# Binder substitutions against a DUF4157 domain-containing protein

The target is a DUF4157 domain-containing protein from Cyanophyceae.

Target sequence: MGFINWLRNQPEENSESSQLSLLEESKPVRSRVDGATVRKDFTRTIQDKGGDSRTQAHATERMTRRLFGCGTDELYEETEGRRGDRTTLPQDAQSAYIVGETAATHRLKATDIDGNKRERHQQIIDTVEDASEQVKGIFPWNW

Starting minibinder, 66 residues: SPNVSPRAKRFLRRVARALKELFELDRADGGGEDVVMNLLQTVEDLIRRNGFTEDDIAYLRELLAQ

Co-folded model of the target and the binder:
Amino acid sequence: MGFINWLRNQPEENSESSQLSLLEESKPVRSRVDGATVRKDFTRTIQDKGGDSRTQAHATERMTRRLFGCGTDELYEETEGRRGDRTTLPQDAQSAYIVGETAATHRLKATDIDGNKRERHQQIIDTVEDASEQVKGIFPWNW
Amino acid sequence: SPNVSPRAKRFLRRVARALKELFELDRADGGGEDVVMNLLQTVEDLIRRNGFTEDDIAYLRELLAQ
């Protein structure tokens, strides 16, 4: 199963409602928890633990694969979103990233990450992937 | 709870465990109640959209209160 398959298999009645909702949600929609703020805290925490932009990119890809069951390119392509702009994704995907990045941020802060640059890089990626695995069961496309 | 099927109970226990672990991590970091409540509302809305009843939601909340 997976997010793309789940999204495509919504009932027709809900599909039209979901499409209208997705369009509204992909425009500049702000929730009480700002997704951009959550993402900034996540990337800052990766930096604080010794990661760089490559670490963040790899960690994000692992999170995406665990949360959605597909890669980032496929996620944007199949939802007709714009790469690099999370607000163009369906609201359920945006919510999943908020949950995943929140969990990963807290797990990183609680985890003792040590060693040289390569070792810290890998520990960060593993920690983010583990946090993503921990929370993926919350989402209906992973039930 | 007699209005929640055994299959639904199994799934809701897994969801509750994941949420409890996230809530514990958030609390240890000194996170705000706003983040926790927003995540819970998001999950409940997803569950409702996928054919679960209000009795199922009540069961989930009961698990989270333990």

All structures and binding effects described here are inferred by computation, not measured.

## The interface at target Arg32 and Trp143

Q: Does D34W, in the binder's second helix, weaken or strengthen its grip on the target?

A: Neither; the predicted grip is essentially unchanged. Binder Asp34 rests against target Arg32 and forms a salt bridge with it. Tryptophan gives up that pairing and lies against target Val33, while binder Leu19 loses touch with target Ile138. The new nonpolar contact may roughly offset the losses. The starting design remains the current lead.

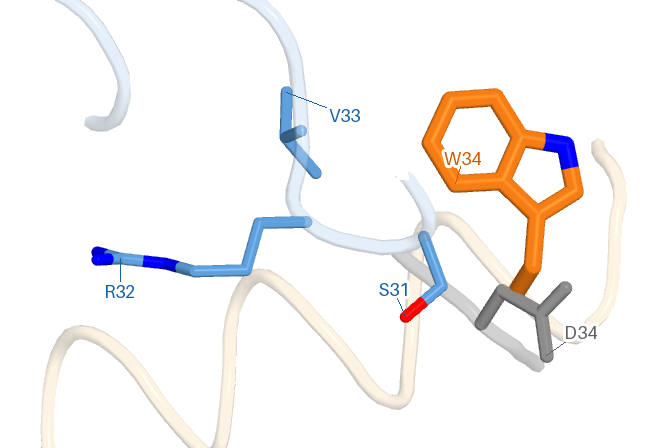
D34W beside target Ser31, Arg32 and Val33, with the old side chain in gray, the new one in orange and target residues in blue. Throughout, dashed lines are the polar contacts of just the one model drawn; the description keeps to bonds found in a majority of the models.

Q: What verdict would you give F52D, in the loop after the binder's second helix?

A: Unfavourable; predicted binding goes down. Binder Phe52 lies against target Trp143, whereas the aspartate cannot be placed with any certainty. Either the lost ring contact or the arrival of a negative charge near a nonpolar surface could be responsible, and this round alone cannot separate them. Phe52 stays.

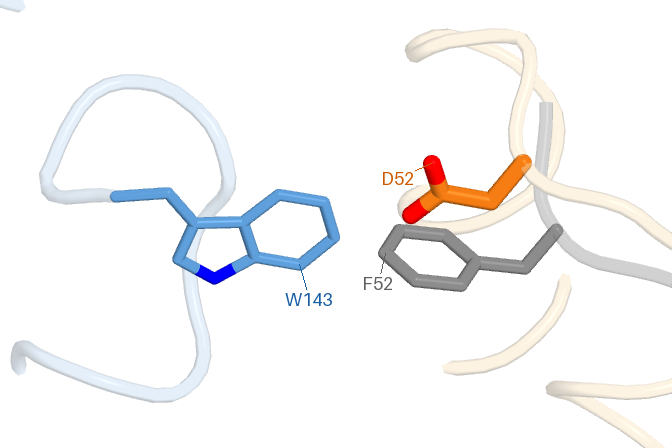
F52D next to target Trp143.

## The binder's first helix

Q: Is the F11I variant a poorer binder of the target than the current lead?

A: No, it is predicted to be a far better binder. Both side chains touch target Trp143, so the visible gains lie nearby: binder Arg14 forms a hydrogen bond to the backbone of target Asn142, and binder Val15 reaches Trp143. The smaller isoleucine probably lets this stretch of helix settle against the target while keeping a hydrophobic contact of its own. F11I is carried forward.

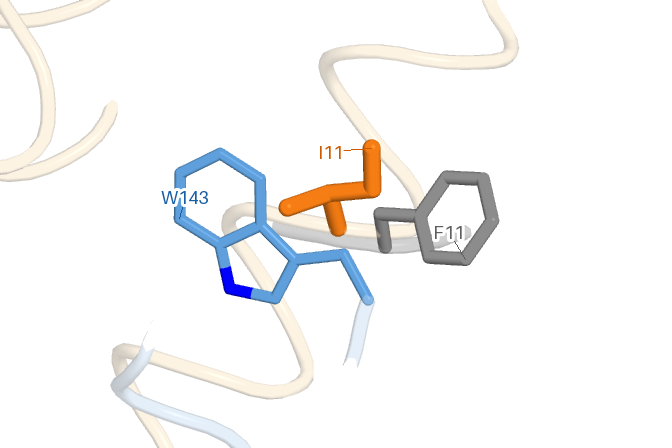
F11I next to target Trp143.

Q: Does V15T sacrifice binding strength?

A: Yes, modelled strength is sacrificed. Binder Val15 touches target Ile138 and Trp143, but threonine keeps only Ile138, and the hydrogen bond from binder Arg14 to target Asn142 disappears. Threonine has nearly the shape of valine, with a hydroxyl in place of a methyl, which suggests that polarity is unwelcome in this hydrophobic spot. Val15 stays.

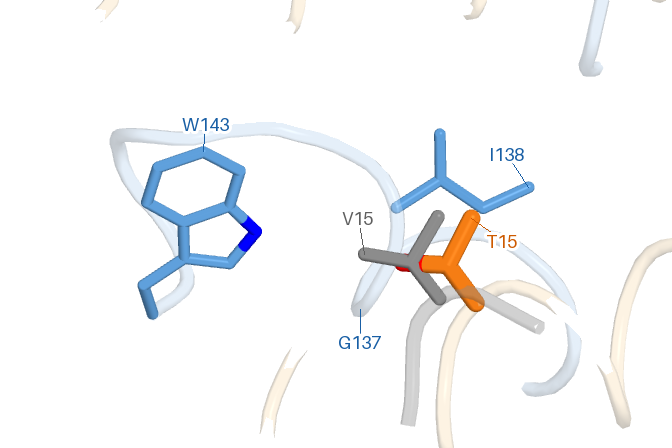
V15T with target Gly137, Ile138 and Trp143.

Q: Determine whether binding rises after A18I.

A: Yes, predicted binding rises sharply. Binder Ala18 reaches only target Ile138, while isoleucine spreads across Val135, Gly137 and Ile138. Other contacts appear too: binder Leu22 with target Val135, binder Val35 with target His106, and binder Leu39 with target Thr102. Binder Val15 lets go of target Trp143, so that contact seems dispensable here. The likely explanation for the gain is that a larger hydrophobic side chain fills space alanine leaves empty. A18I joins F11I in the current lead.

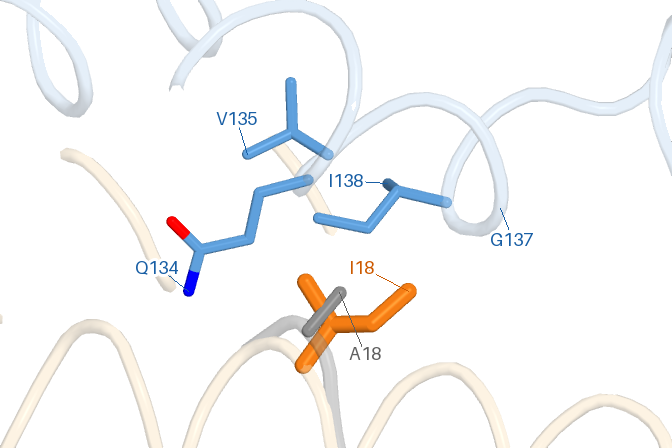
A18I with target Gln134, Val135, Gly137 and Ile138.

Q: True or false: D29S makes the design a weaker binder of the target.

A: False, it is predicted to become a stronger binder. In the starting design, binder Asp29 has a salt bridge to target Lys109 and a hydrogen bond to target His106, but in the current lead it only grazes them. Serine sits against Lys109. A carboxylate is costly to shield from water unless it is well paired, so a small neutral side chain may suit the site better. The current lead becomes F11I/A18I/D29S.

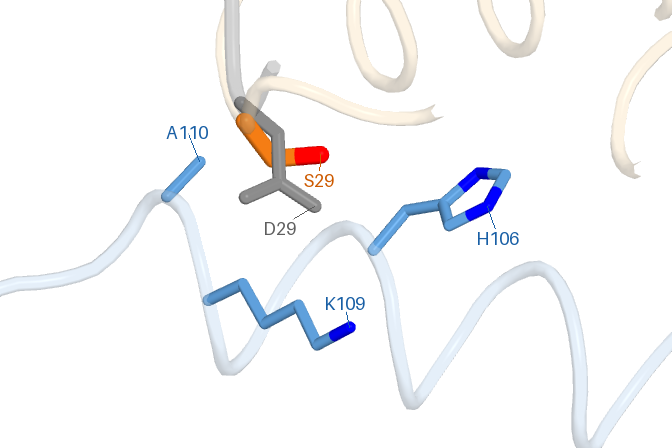
D29S with target His106, Lys109 and Ala110.

## The binder's second helix

Q: Could you advise whether R49K weakens or strengthens the binder's grip?

A: It greatly weakens the computed grip. Binder Arg49 lies along target Gln91, forms a salt bridge with Asp92 and donates a hydrogen bond to Ser95. Lysine retains only the salt bridge. Binder Thr42 also parts from target Ile98, and binder Asn50 loses its hydrogen bond to target Asp92. Positive charge alone appears insufficient: arginine's broad guanidinium group can engage several partners in a way that lysine's amine does not reproduce. Arg49 stays.

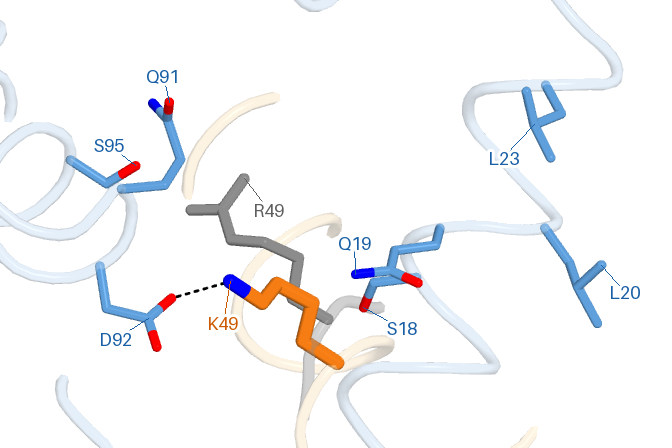
R49K with nearby target residues, including Gln91, Asp92 and Ser95.

Q: What is your verdict on V43I for binding the target?

A: Unfavourable; binding is expected to go down. Binder Val43 touches target Ile138, and isoleucine adds target Val99. Farther away, binder Ser29 gains target Ala110 while binder Leu25 loses target His106. These contacts do not clearly explain the decline. One possibility is that valine already fills the space, so even an extra carbon nudges the binder out of position. Val43 stays.

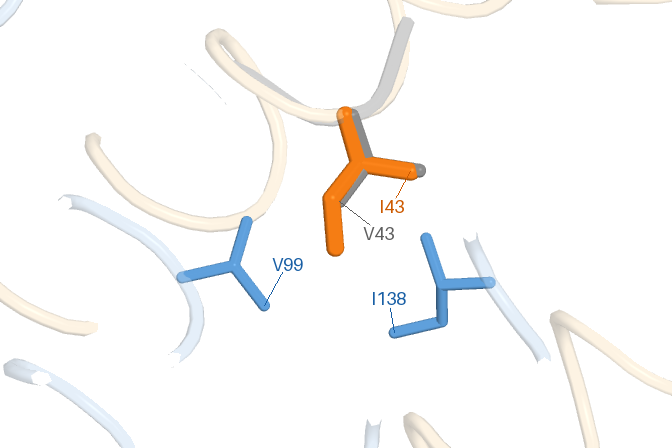
V43I with target Val99 and Ile138.

Q: Is the V43F variant a poorer binder than the current lead?

A: Yes, it is modelled as a far poorer binder. Phenylalanine touches target Ile138 just as valine does, and binder Ser29 gains a hydrogen bond to target His106. However, binder Arg14 loses its bond to target Asn142, and binder Asn50 loses both its bond to target Asp92 and its contact with Trp143. Together with V43I, this suggests a tight site where the penalty grows with bulk. The substitution is dropped.

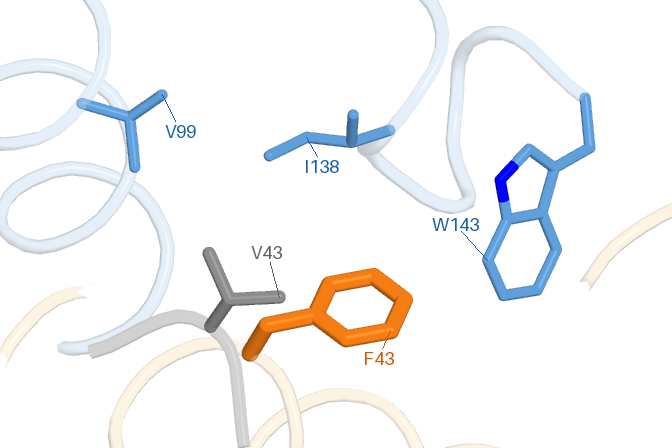
V43F with target Val99, Ile138 and Trp143.

Q: Does D45N cost the design any binding strength?

A: No, predicted strength is about the same. Binder Asp45 only brushes target Arg32, and asparagine makes no lasting contact with the target. Although opposite charges lie close together here, removing the binder's charge has little effect, so the pairing probably contributes little. The current lead keeps Asp45.

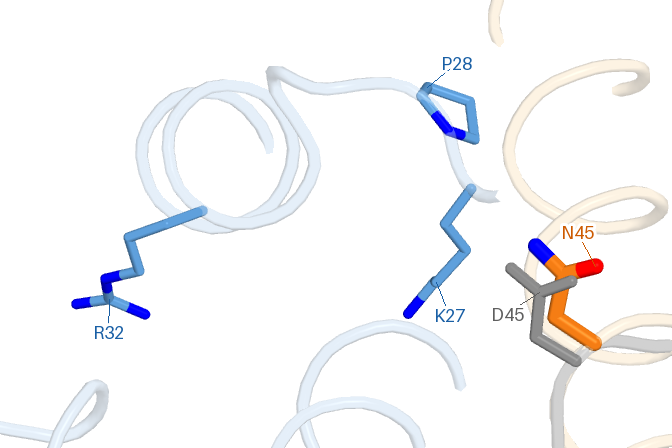
D45N with target Lys27, Pro28 and Arg32.

## The second helix and its adjoining loop

Q: Determine whether binding rises after F52M, in the binder's loop.

A: No, computed binding stays roughly flat. Methionine lies against target Trp143 as phenylalanine does. Binder Asn50 gains contact with target Trp6, while binder Leu25 comes away from target His106 and Arg107. A flexible nonpolar chain seems an adequate replacement, implying that an aromatic ring is not required. With no clear gain, Phe52 stays.

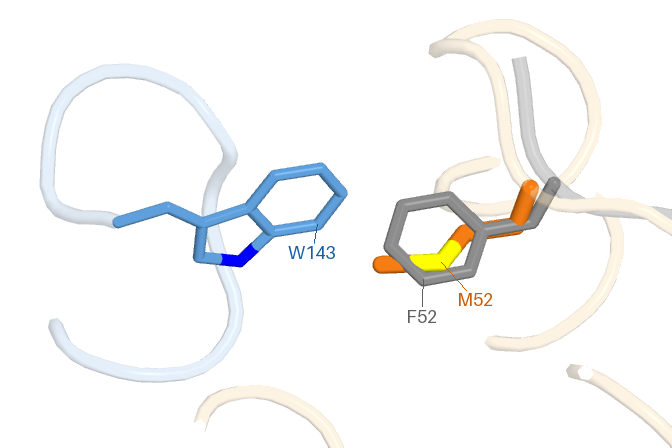
F52M next to target Trp143.

Q: True or false: N50K, in the second helix, makes the design a weaker binder.

A: True, it is predicted to become much weaker. Lysine preserves the contacts of binder Asn50 with target Pro140 and Trp143 but loses the hydrogen bond to target Asp92, and no salt bridge replaces it. Binder Arg14, Asn38 and Thr42 also lose their links to target Asn142, Val33 and Ile98, respectively. The short neutral amide probably meets Asp92 with a geometry that the long charged chain cannot match. Asn50 stays.

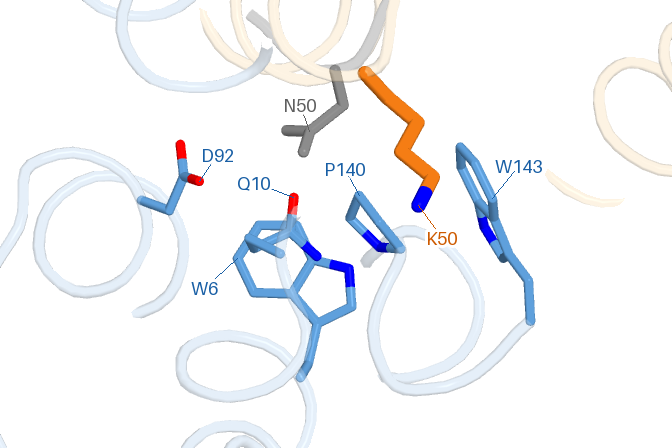
N50K with target Trp6, Gln10, Asp92, Pro140 and Trp143.

Q: Would you say that L46M, in the second helix, weakens or strengthens the grip?

A: Neither; the modelled grip hardly changes. Binder Leu46 sits against target Asp92, Phe139 and Pro140. Methionine keeps Phe139 and Pro140 and trades Asp92 for Ile138. The two side chains are similar in volume and both hydrophobic, which plausibly makes them interchangeable here. The current lead keeps Leu46.

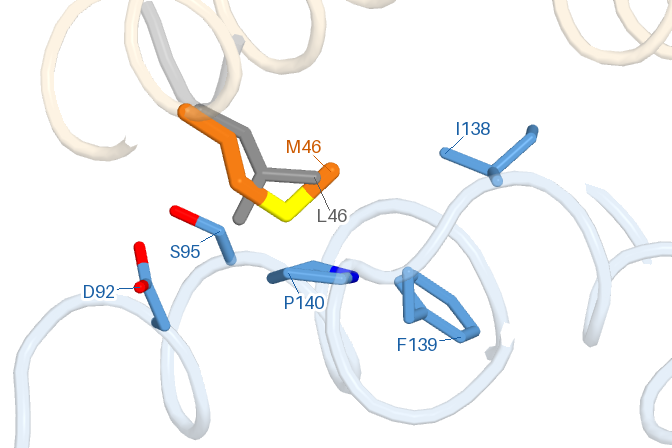
L46M with target Asp92, Ser95, Ile138, Phe139 and Pro140.

Q: What verdict would you give T42R, a turn earlier on the same helix?

A: Unfavourable; computed binding goes down. Binder Thr42 rests on target Ser95 and Ile98. Arginine keeps both and adds hydrogen bonds to Ser95 and the backbone of target Val33. Binder Leu19 and Leu39 gain contacts with target Ile138 and Ile98, respectively, and binder Asn50 bonds to target Trp6.

Against this, binder Arg14 loses its bond to target Asn142, binder Leu22 leaves target Val135, and binder Val35 leaves target His106. Those interactions arrive with F11I and A18I, and may be worth more than the new ones, though the contacts alone do not settle it. Thr42 stays.

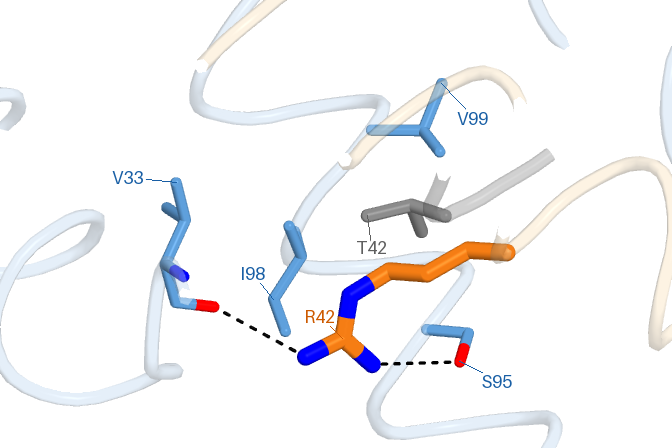
T42R with target Val33, Ser95, Ile98 and Val99.

Q: Is the loop variant F52G a poorer binder than the current lead?

A: No, it is predicted to be about equivalent. Glycine gives up the contact with target Trp143 and finds no stable replacement. Binder Gln41 gains a hydrogen bond to the backbone of target Ser31, binder Asn50 touches target Trp6, and binder Leu25 loses target His106. Since the whole side chain can go, the F52D penalty more likely reflects aspartate's charge than the missing ring, although that round uses the starting design. Phe52 is retained.

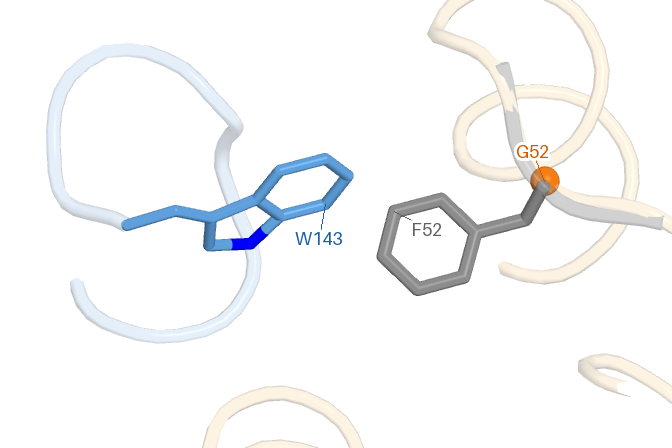
F52G next to target Trp143.

## The interface at target Asp92 and Pro140

Q: Does N50F sacrifice binding strength?

A: Yes, a great deal of predicted strength is lost. Phenylalanine touches target Trp6 and Pro140, but lacks the asparagine's hydrogen bond to target Asp92 and its contact with Trp143. Binder Arg14, Ile47 and Arg49 also lose their links to target Asn142, Trp143 and Gln91, respectively. A charged replacement and an aromatic one both fare badly, pointing to asparagine's compact size and hydrogen bonding as the likely requirements. Asn50 stays.

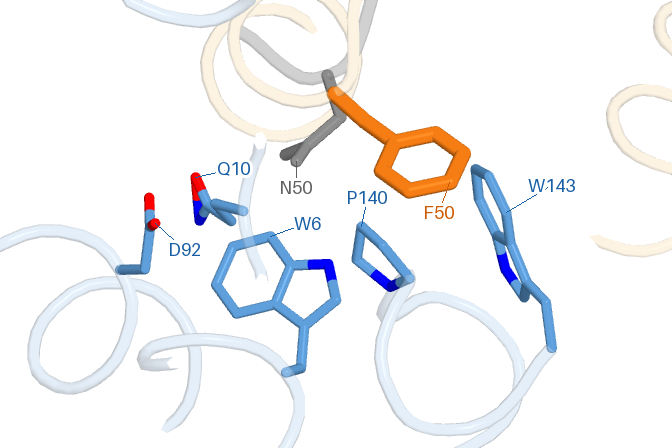
N50F with target Trp6, Gln10, Asp92, Pro140 and Trp143.

Q: Determine whether binding rises after L46F.

A: No, modelled binding falls steeply. Phenylalanine keeps leucine's contacts with target Asp92, Phe139 and Pro140 and extends to Ser95 and Trp141. Meanwhile, binder Thr42 loses target Ser95 and Ile98, and binder Arg49 loses its hydrogen bond to Ser95. The ring appears to gain its extra contacts by crowding out its neighbours. The substitution is dropped.

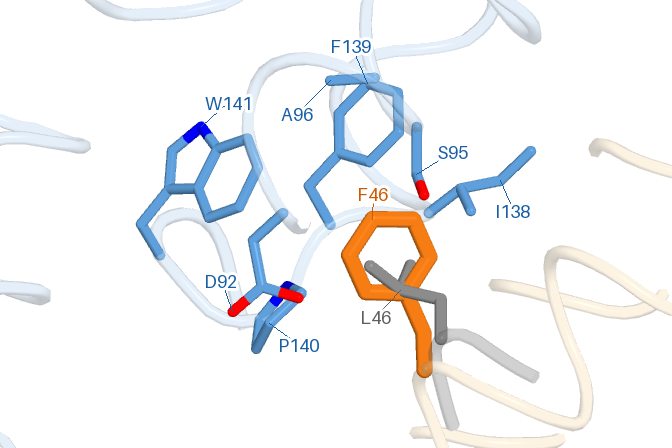
L46F with nearby target residues, including Asp92, Ser95, Phe139, Pro140 and Trp141.

Q: True or false: L46N makes the design a weaker binder of the target.

A: True, it is expected to become far weaker. Asparagine forms a hydrogen bond to target Asp92 but abandons leucine's packing, including that against Phe139 and Pro140. Binder Thr42, Ile47 and Asn50 lose their links to target Ile98, Trp143 and Asp92, respectively, although binder Ser29 gains a bond to target His106. Read alongside L46M and L46F, this suggests that the position needs both hydrophobic character and moderate size. Leu46 stays.

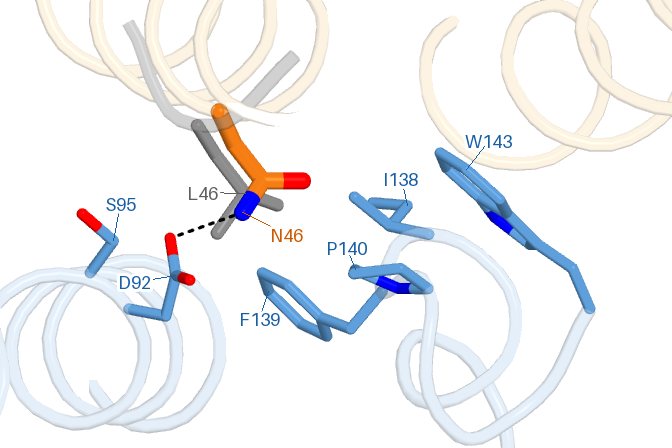
L46N with nearby target residues, including Asp92, Phe139, Pro140 and Trp143.

## The whole interface

The best design of the series is F11I/A18I/D29S, which is predicted to bind far better than the start and has a confidently modelled interface.

Final sequence: SPNVSPRAKRILRRVARILKELFELDRASGGGEDVVMNLLQTVEDLIRRNGFTEDDIAYLRELLAQ

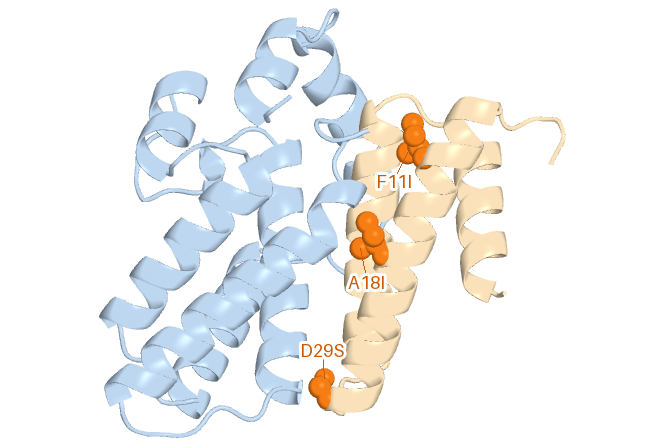
The final complex, with the target in pale blue, the binder in pale orange and the F11I/A18I/D29S side chains as orange spheres.

On the binder's first helix, the predictions favour aliphatic side chains facing the target's stretch from Val135 to Trp143. That means isoleucine over phenylalanine at position 11, valine over threonine at 15, and isoleucine over alanine at 18. The hydrogen bond from binder Arg14 to the backbone of target Asn142 disappears in many poorer variants and seems worth preserving. Near target Lys109, serine at binder position 29 is preferred to a loosely paired aspartate.

On the second helix, they favour compact residues at positions 42 and 43, threonine and valine, and a medium hydrophobic residue at 46, leucine or methionine, against target Phe139 and Pro140. Binder Arg49 and Asn50 appear to carry the polar network around target Asp92 and Ser95. Binder positions 34, 45 and 52 look more forgiving among the substitutions tried.

The predictions argue against extra bulk at binder positions 42 and 43, an aromatic ring at 46 or 50, polar groups at 15 or 46, lysine at 49 or 50, and aspartate at 52. Overall, they favour side chains that fit the available space while leaving their neighbours' key interactions intact.